Substitutions in a minibinder against a Curtissbacteria RNA-binding protein

The target was an RNA-binding protein from Candidatus Curtissbacteria, or possibly one domain of it.

Target sequence: MFTQVGDLIKTLPKRSKTPDAIVALHVRRAFFDSLKKVCGDLPESVLKTARPTSFKKGVLTVKSPGLMSSELQMRAGGLMRDINETLGKKIVRSLRFRSF

Starting minibinder sequence: MSKKEIKKAIKEIKKEFEKEPPKPVKKFIKRIKRKLPKKQRKKYIKNLNRAIRDLKNGKPSPETLNQLLIVFRSRRLRKKLEKLLKLIEKEEKN

Computed backbone of the complex, before any changes:
């Protein structure tokens, strides 16, 4: 039973970290926003072939067709920089590209 | 839509590949050689050559066309590739 609003605030756990699932969701969203910016010269049908498949331990893995993977690799530095700028801090430490 | 429209669209695009690789293909290969490790660029160049071959053989897939759209930057050729892509995707739904 709460006695006052101030007591309720005291009982909330201190925030140490955002849950991993929420972070991965934000990273995926930032990836698509950054893809449109950094690779805006590519048609939308091409951009849609790039799929972020996992984010673990700072590594964002992106699966795409062979030539799209090559293009993303050539732009990886700018892409990672824009993703982290969108997120507000350095969350993505590296990009991994897998082709299919 | 008919397969005749698809064949006509392929024929128009094939004119761009009649004698030798178009300048955009040569430029893209130079960019890959400059920026990517040796092992990776051989794989990507092989993929590009296969995409061109599939187009010349009259059997481009949506994947083939999306890969060619990465290489070809001219507005005219991109419009032709995008038109062909839409025709093939529509035909595959039917």
């Amino acid at each position: 039973m709460f006695t006052q609003v101030g007591d309720l605030i005291k009982t909330l756990p201190k925030r140490s970290k955002t849950p991993d699932a929420i972070v991965a969701l934000h990273v995926r969203r930032a990836f698509f926003d950054s893809l449109k910016k950094v690779c805006g010269d590519l048609p939308e049908s091409v951009l849609k072939t790039a799929r972020p498949t996992s984010f673990k331990k700072g590594v964002l893995t992106v699966k795409s067709p062979g030539l799209m993977s090559s293009e993303l690799q050539m732009r990886a530095g700018g892409l990672m920089r824009d993703i982290n700028e969108t997120l507000g801090k350095k969350i993505v430490r590296s990009l991994r590209f897998r082709s299919f | 839509m008919s397969k005749k429209e698809i064949k006509k669209a392929i024929k128009e695009i094939k004119k761009e590949f009649e004698k030798e690789p178009p300048k955009p293909v040569k430029k893209f290969i130079k960019r890959i050689k400059r920026k990517l490790p040796k092992k990776q660029r051989k794989k990507y160049i092989k993929n590009l050559n296969r995409a061109i071959r599939d187009l010349k053989n009259g059997k481009p897939s949506p994947e083939t066309l999306n890969q060619l759209l990465i290489v070809f930057r001219s507005r005219r050729l991109r419009k032709k590739l995008e038109k062909l892509l839409k025709l093939i995707e529509k035909e595959e739904k039917n």

None of the binders was made or assayed, and all structures and effects on binding are computed predictions.

The first mutant combined K43Y, N47H and R73F. Binder Lys43 had hydrogen bonded to target Ser99, Asn47 had grazed target Gly66, and Arg73 had formed salt bridges with target Asp41 and Glu71. Once these substitutions were in the sequence, predicted affinity was lower, and the starting design was kept. The new Tyr43, His47 and Phe73 rested against target Ser99, Leu67 and Leu42, respectively. Trading polar bonds for packing may have been costly, although no single substitution could be blamed.

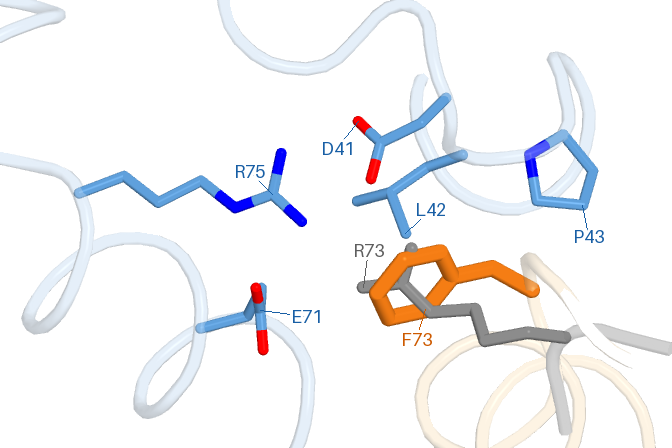
R73F near target Asp41, Leu42 and Glu71, with the old side chain in gray, the new one in orange and target residues in blue. Dashes in these pictures mark polar contacts in a single prediction; only those that persist from model to model count as bonds in the text.

F28Y added a hydroxyl to Phe28, which lay in the binder's second helix against target Leu67 and Met74. As a result, predicted affinity was gained, and this mutant became the best design so far. Tyr28 still packed on target Met74 and now hydrogen bonded to target Ser70 and Glu71. Tyrosine probably suited a site where nonpolar and polar groups lay side by side.

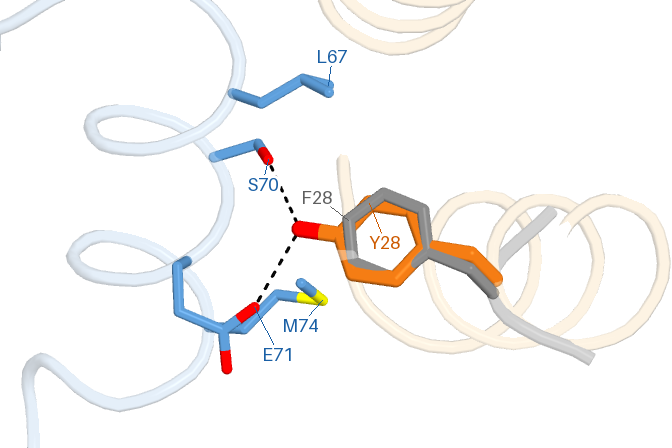
F28Y with target Leu67, Ser70, Glu71 and Met74.

L36Y, P37T and K43R were then added together. Binder Leu36, in a loop, had packed against target Ser70, Gln73 and Met74, Pro37 had brushed target Gln73, and Lys43 had bonded to target Ser99. The overall prediction was much poorer binding, and the mutant was discarded. It could not be placed reliably on the target, so there were no contacts from which to assign a cause.

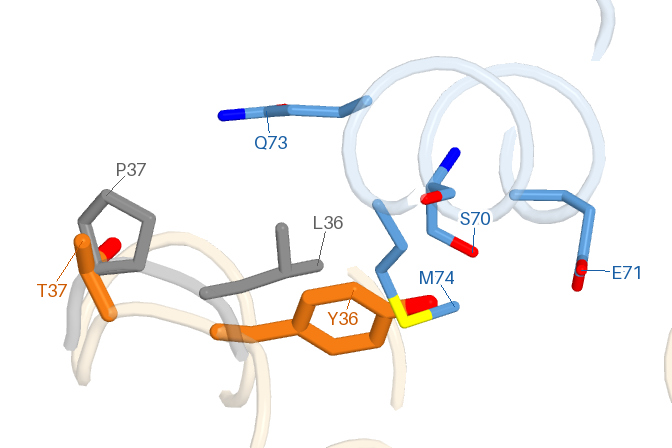
L36Y and P37T laid onto the earlier design's pose, beside target Ser70, Glu71, Gln73 and Met74.

V71T altered a residue in the binder's fourth helix that had only marginal contact with target Leu67. The substitution made the binder bind far worse in the model and was not kept. Again, no dependable pose emerged. So minor a contact did not explain the loss, though a polar group here may have disturbed the binder's own packing.

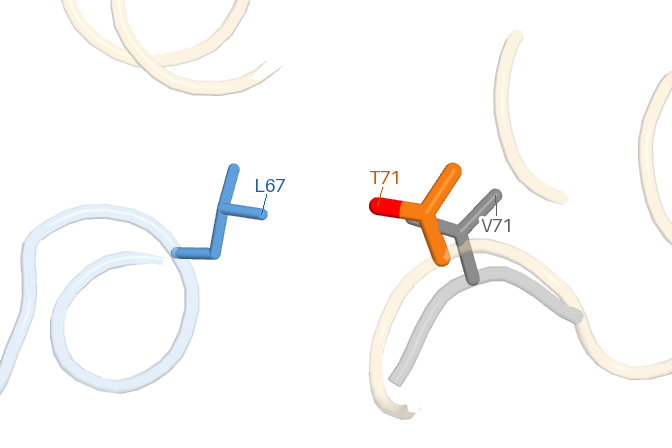
V71T beside target Leu67.

L36F changed only the binder's loop leucine, which lay against target Ser70, Gln73 and Met74. With it in the sequence, predicted affinity was higher, and the mutant became the best design so far. Phe36 touched the same target residues, so its broader ring presumably covered that surface more fully.

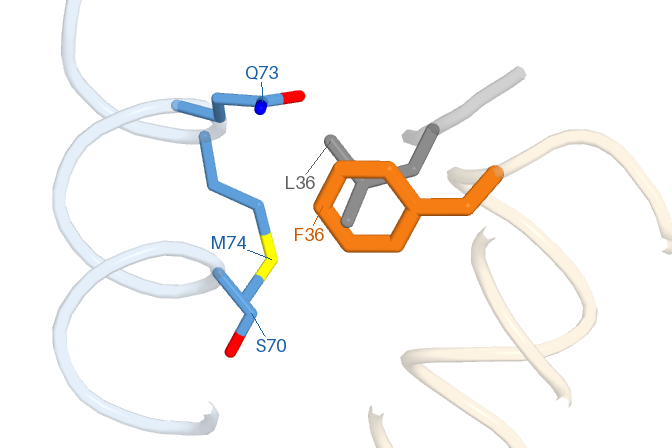
L36F with target Ser70, Gln73 and Met74.

S61T enlarged a binder loop residue that had no persistent contact with the target. Predicted affinity was neither appreciably gained nor lost, and Ser61 was retained. Thr61 also stayed clear of the target, which probably accounted for the result. Elsewhere, binder Glu63 met target Pro65, and binder Arg73 lost its salt bridge to target Glu71.

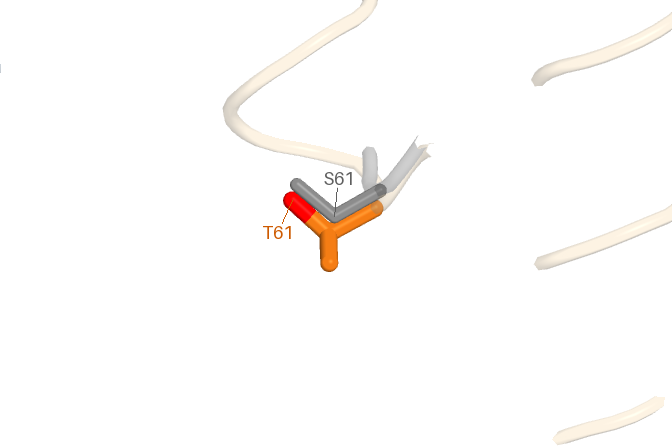
S61T, with no target residue near enough to be drawn.

Another mutant combined N47I, P62K and N66I. Binder Asn47 had grazed target Gly66, Pro62 had made no lasting contact, and Asn66 had hydrogen bonded to target Ser45 while packing on it and on target Val46 and Thr49. The net prediction was improved binding, and all three substitutions entered the best design so far. Ile47 packed on target Gly66 and Leu67, Ile66 packed on target Val46, Thr49 and Pro65, and Lys62 remained out of contact. Binder Ile32 also reached target Met74 and binder Glu82 bonded to target Ser45, while binder Tyr28 lost touch with target Glu71. Better coverage of nonpolar surface by the isoleucines was a plausible reason, but the contributions were not separated.

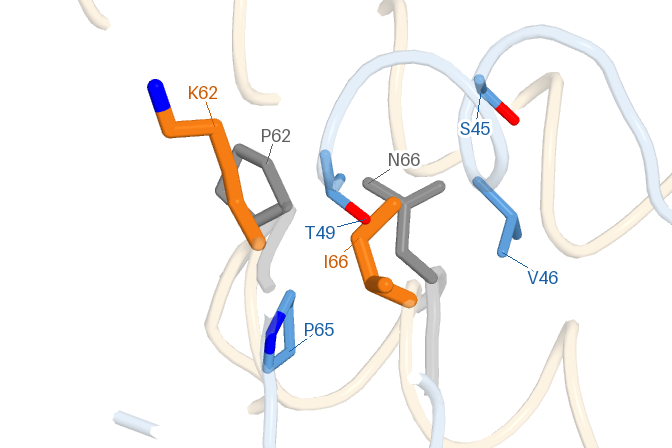
N66I and P62K with target Ser45, Val46, Thr49 and Pro65.

Y44W, I70L and R73Y came next. Binder Tyr44 had packed on target Gly66, Leu67 and Ser70 and hydrogen bonded to target Gln73. Binder Ile70 had sat against target Val46, Leu67, Met68 and Glu71, and Arg73 had paired with target Asp41 and Glu71. Together the substitutions made the design a far weaker predicted binder, and they were dropped. Trp44 spread to target Ser69 and Ser99, Leu70 additionally reached target Leu42, and Tyr73 lay on target Leu42 and Pro43. The wider packing apparently did not make up for the lost polar bonds, or else fitted poorly.

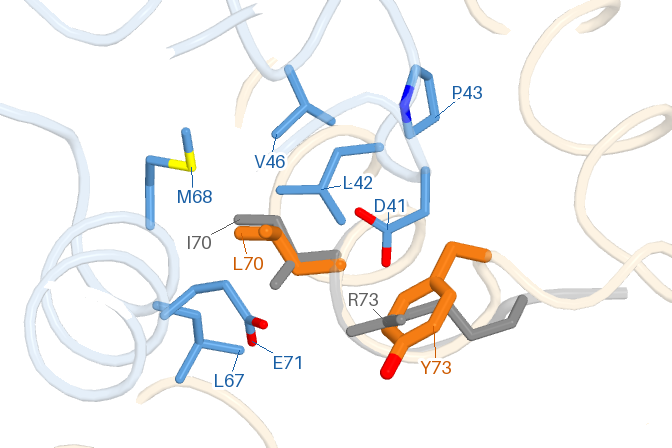
I70L and R73Y with target Asp41, Leu42, Pro43, Val46, Leu67, Met68 and Glu71.

K35H replaced a lysine in the binder's second helix that rested on target Met74. Once it was in place, predicted affinity was essentially unchanged, and Lys35 stayed. His35 packed on the same methionine, suggesting that either side chain could cover it. Binder Tyr28 regained target Glu71, while binder Ile32 lost target Met74.

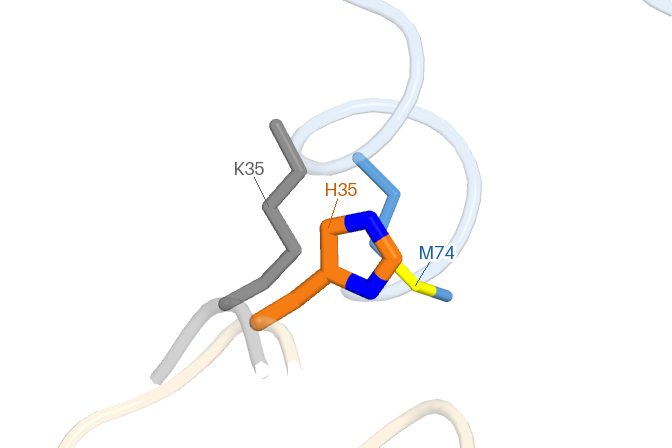
K35H beside target Met74.

K43R, R73S and R78K were made together. Binder Lys43 had bonded to target Ser99, and Arg73 to target Asp41 and Glu71. Arg78, in the binder's fifth helix, had hydrogen bonded to the backbone of target Asp41 and packed on target Pro43. As a result of these substitutions, much predicted affinity was lost, and none was kept. Arg43 found no steady partner, Ser73 only skimmed target Asp41, Leu42 and Pro43, and Lys78 retained just the proline contact. The combined loss of polar bonds was the likely cause, and positive charge at positions 43 and 78 had not been enough to preserve theirs.

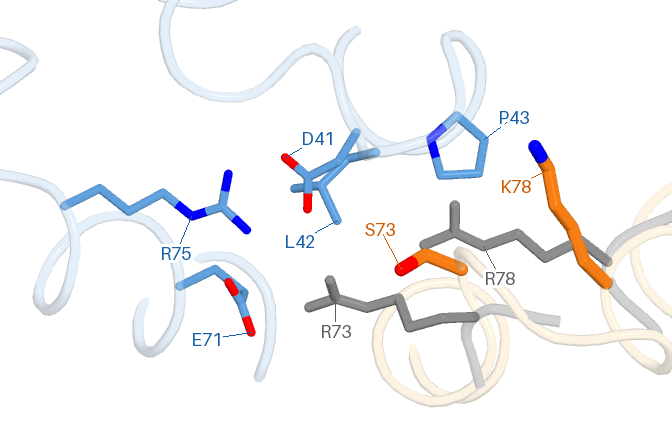
R73S and R78K with target Asp41, Leu42, Pro43, Glu71 and Arg75.

Y44F removed the hydroxyl from Tyr44, the residue in the binder's third helix that bonded to target Gln73 and covered target Gly66, Leu67 and Ser70. On balance, predicted binding was unaffected, and the tyrosine was retained. Phe44 kept the packing without the hydrogen bond, which therefore seemed dispensable.

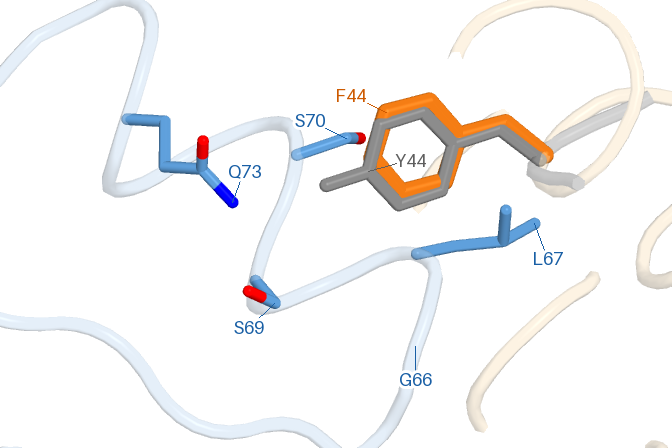
Y44F with target Gly66, Leu67, Ser69, Ser70 and Gln73.

Y44N exchanged the same binder tyrosine, with its ring packing and bond to target Gln73, for a small amide. In the model it bound the target about as well, and the best design so far stood. Asn44 packed on target Leu67 and hydrogen bonded to target Ser70. Binder Gln40 switched its bond from target Gln73 to Ser70, while binder Tyr28 lost its contacts with target Leu67 and Ser70. The new polar bonds may have compensated for the missing ring.

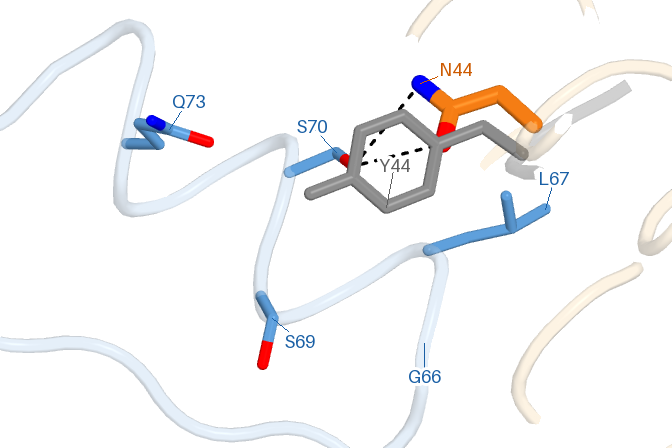
Y44N with target Gly66, Leu67, Ser69, Ser70 and Gln73.

Y44G removed that side chain entirely from the surface formed by target Gly66, Leu67, Ser70 and Gln73. With glycine in the sequence, predicted affinity was lower, and the mutant was set aside. Gly44 scarcely reached target Leu67, and binder Tyr28, Ile32 and Leu48 lost contacts as well. The position seemed to need a side chain, aromatic or polar, that engaged target Leu67 and Ser70. Glycine may also have loosened the helix.

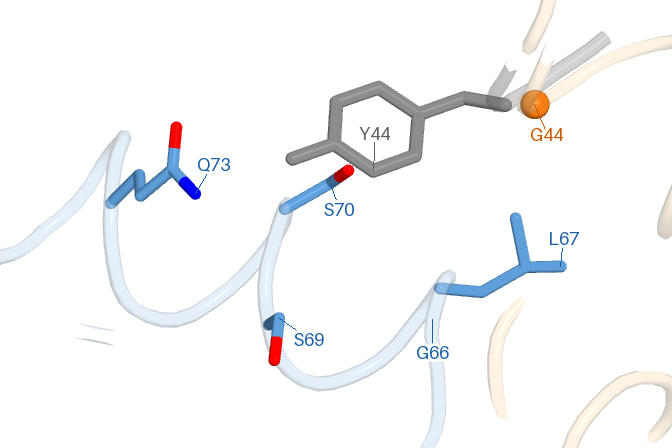
Y44G with target Gly66, Leu67, Ser69, Ser70 and Gln73.

I70Y put an aromatic ring in the binder's fourth helix, where Ile70 had packed among target Val46, Leu67, Met68 and Glu71. Predicted affinity fell steeply as a result, and Ile70 was kept. Tyr70 still touched the three nonpolar target residues but no longer Glu71. The contacts changed little for so large a loss, which suggested that the ring fitted this hydrophobic site less well than isoleucine.

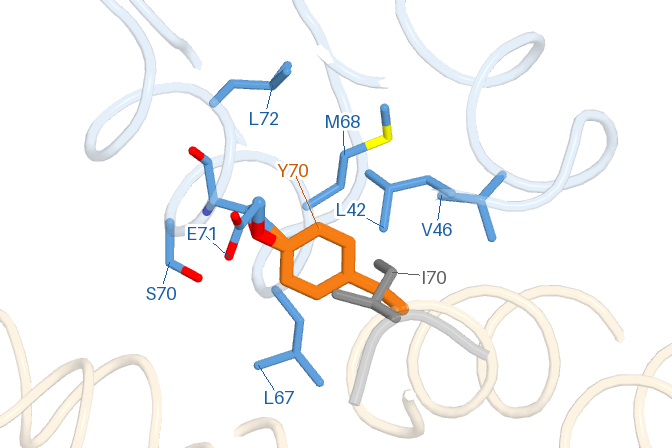
I70Y with target Leu42, Val46, Leu67, Met68, Ser70, Glu71 and Leu72.

R31E, F36L and L69F formed a further mutant. Binder Arg31 had made a salt bridge with target Glu71 and packed on target Met74, close to the like charge of target Arg75. Binder Phe36 had covered target Ser70, Gln73 and Met74, and Leu69 had lain on target Pro43 and Val46. The overall prediction was much poorer binding, and the mutant was rejected. Glu31 kept only the methionine contact, Leu36 lost target Ser70, and Phe69 had the same partners as before. Binder Arg73 and Arg78 both lost their bonds to target Asp41. Placing an acid near target Glu71 was a plausible cause, but leucine had already been the less favored residue at binder position 36, and Phe69 may also have contributed.

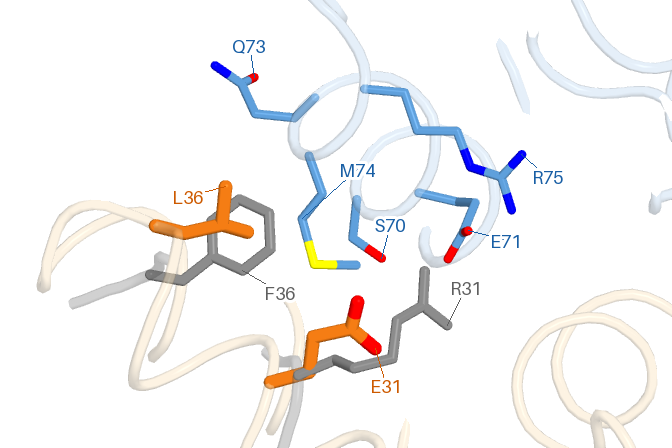
F36L and R31E with target Ser70, Glu71, Gln73, Met74 and Arg75.

R78N shortened the binder arginine that bonded to the backbone of target Asp41 and packed on target Pro43. The substitution made the design bind worse in the model and was not adopted. Asn78 lost the hydrogen bond and only just reached the proline. Since lysine had also missed that bond, it probably depended on arginine's long reach and guanidinium group.

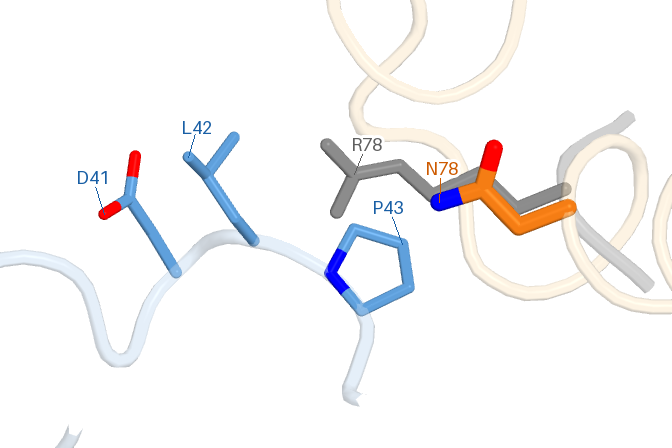
R78N with target Asp41, Leu42 and Pro43.

The best design overall carried F28Y, L36F, N47I, P62K and N66I. It had a confidently modelled interface and was predicted to bind far better than the starting design.

Final minibinder sequence: MSKKEIKKAIKEIKKEFEKEPPKPVKKYIKRIKRKFPKKQRKKYIKILNRAIRDLKNGKPSKETLIQLLIVFRSRRLRKKLEKLLKLIEKEEKN

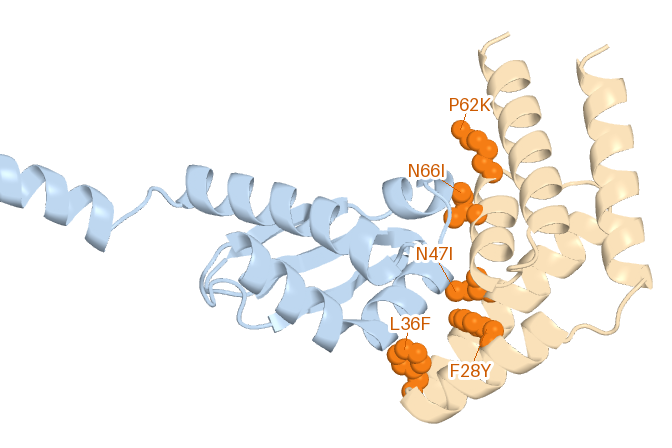
The final complex, with the target in pale blue, the binder in pale orange and the side chains that differ from the start as orange spheres.

The predictions favored a binder that covered the target's nonpolar surface around Val46, Leu67, Met68 and Met74 with well-fitting side chains. At binder position 70 this meant isoleucine over tyrosine, with binder Leu48, Gln67 and Leu69 supplying nearby contacts, and isoleucines at positions 47 and 66 were favored as part of a combined change. Near target Ser70 and Met74, aromatic binder residues were preferred, with tyrosine at position 28 and phenylalanine at 36. Binder position 44 accepted tyrosine, phenylalanine or asparagine, and positions 35 and 61 tolerated the substitutions tried.

Around this surface, the predictions favored keeping binder Arg31 and Arg73 opposite the target's acidic Glu71 and Asp41, Arg78 on the backbone of target Asp41, and Lys43 at target Ser99, although only Arg78 was examined alone. They argued against removing these polar bonds, and against glycine at binder position 44, tyrosine at 70 and threonine at 71.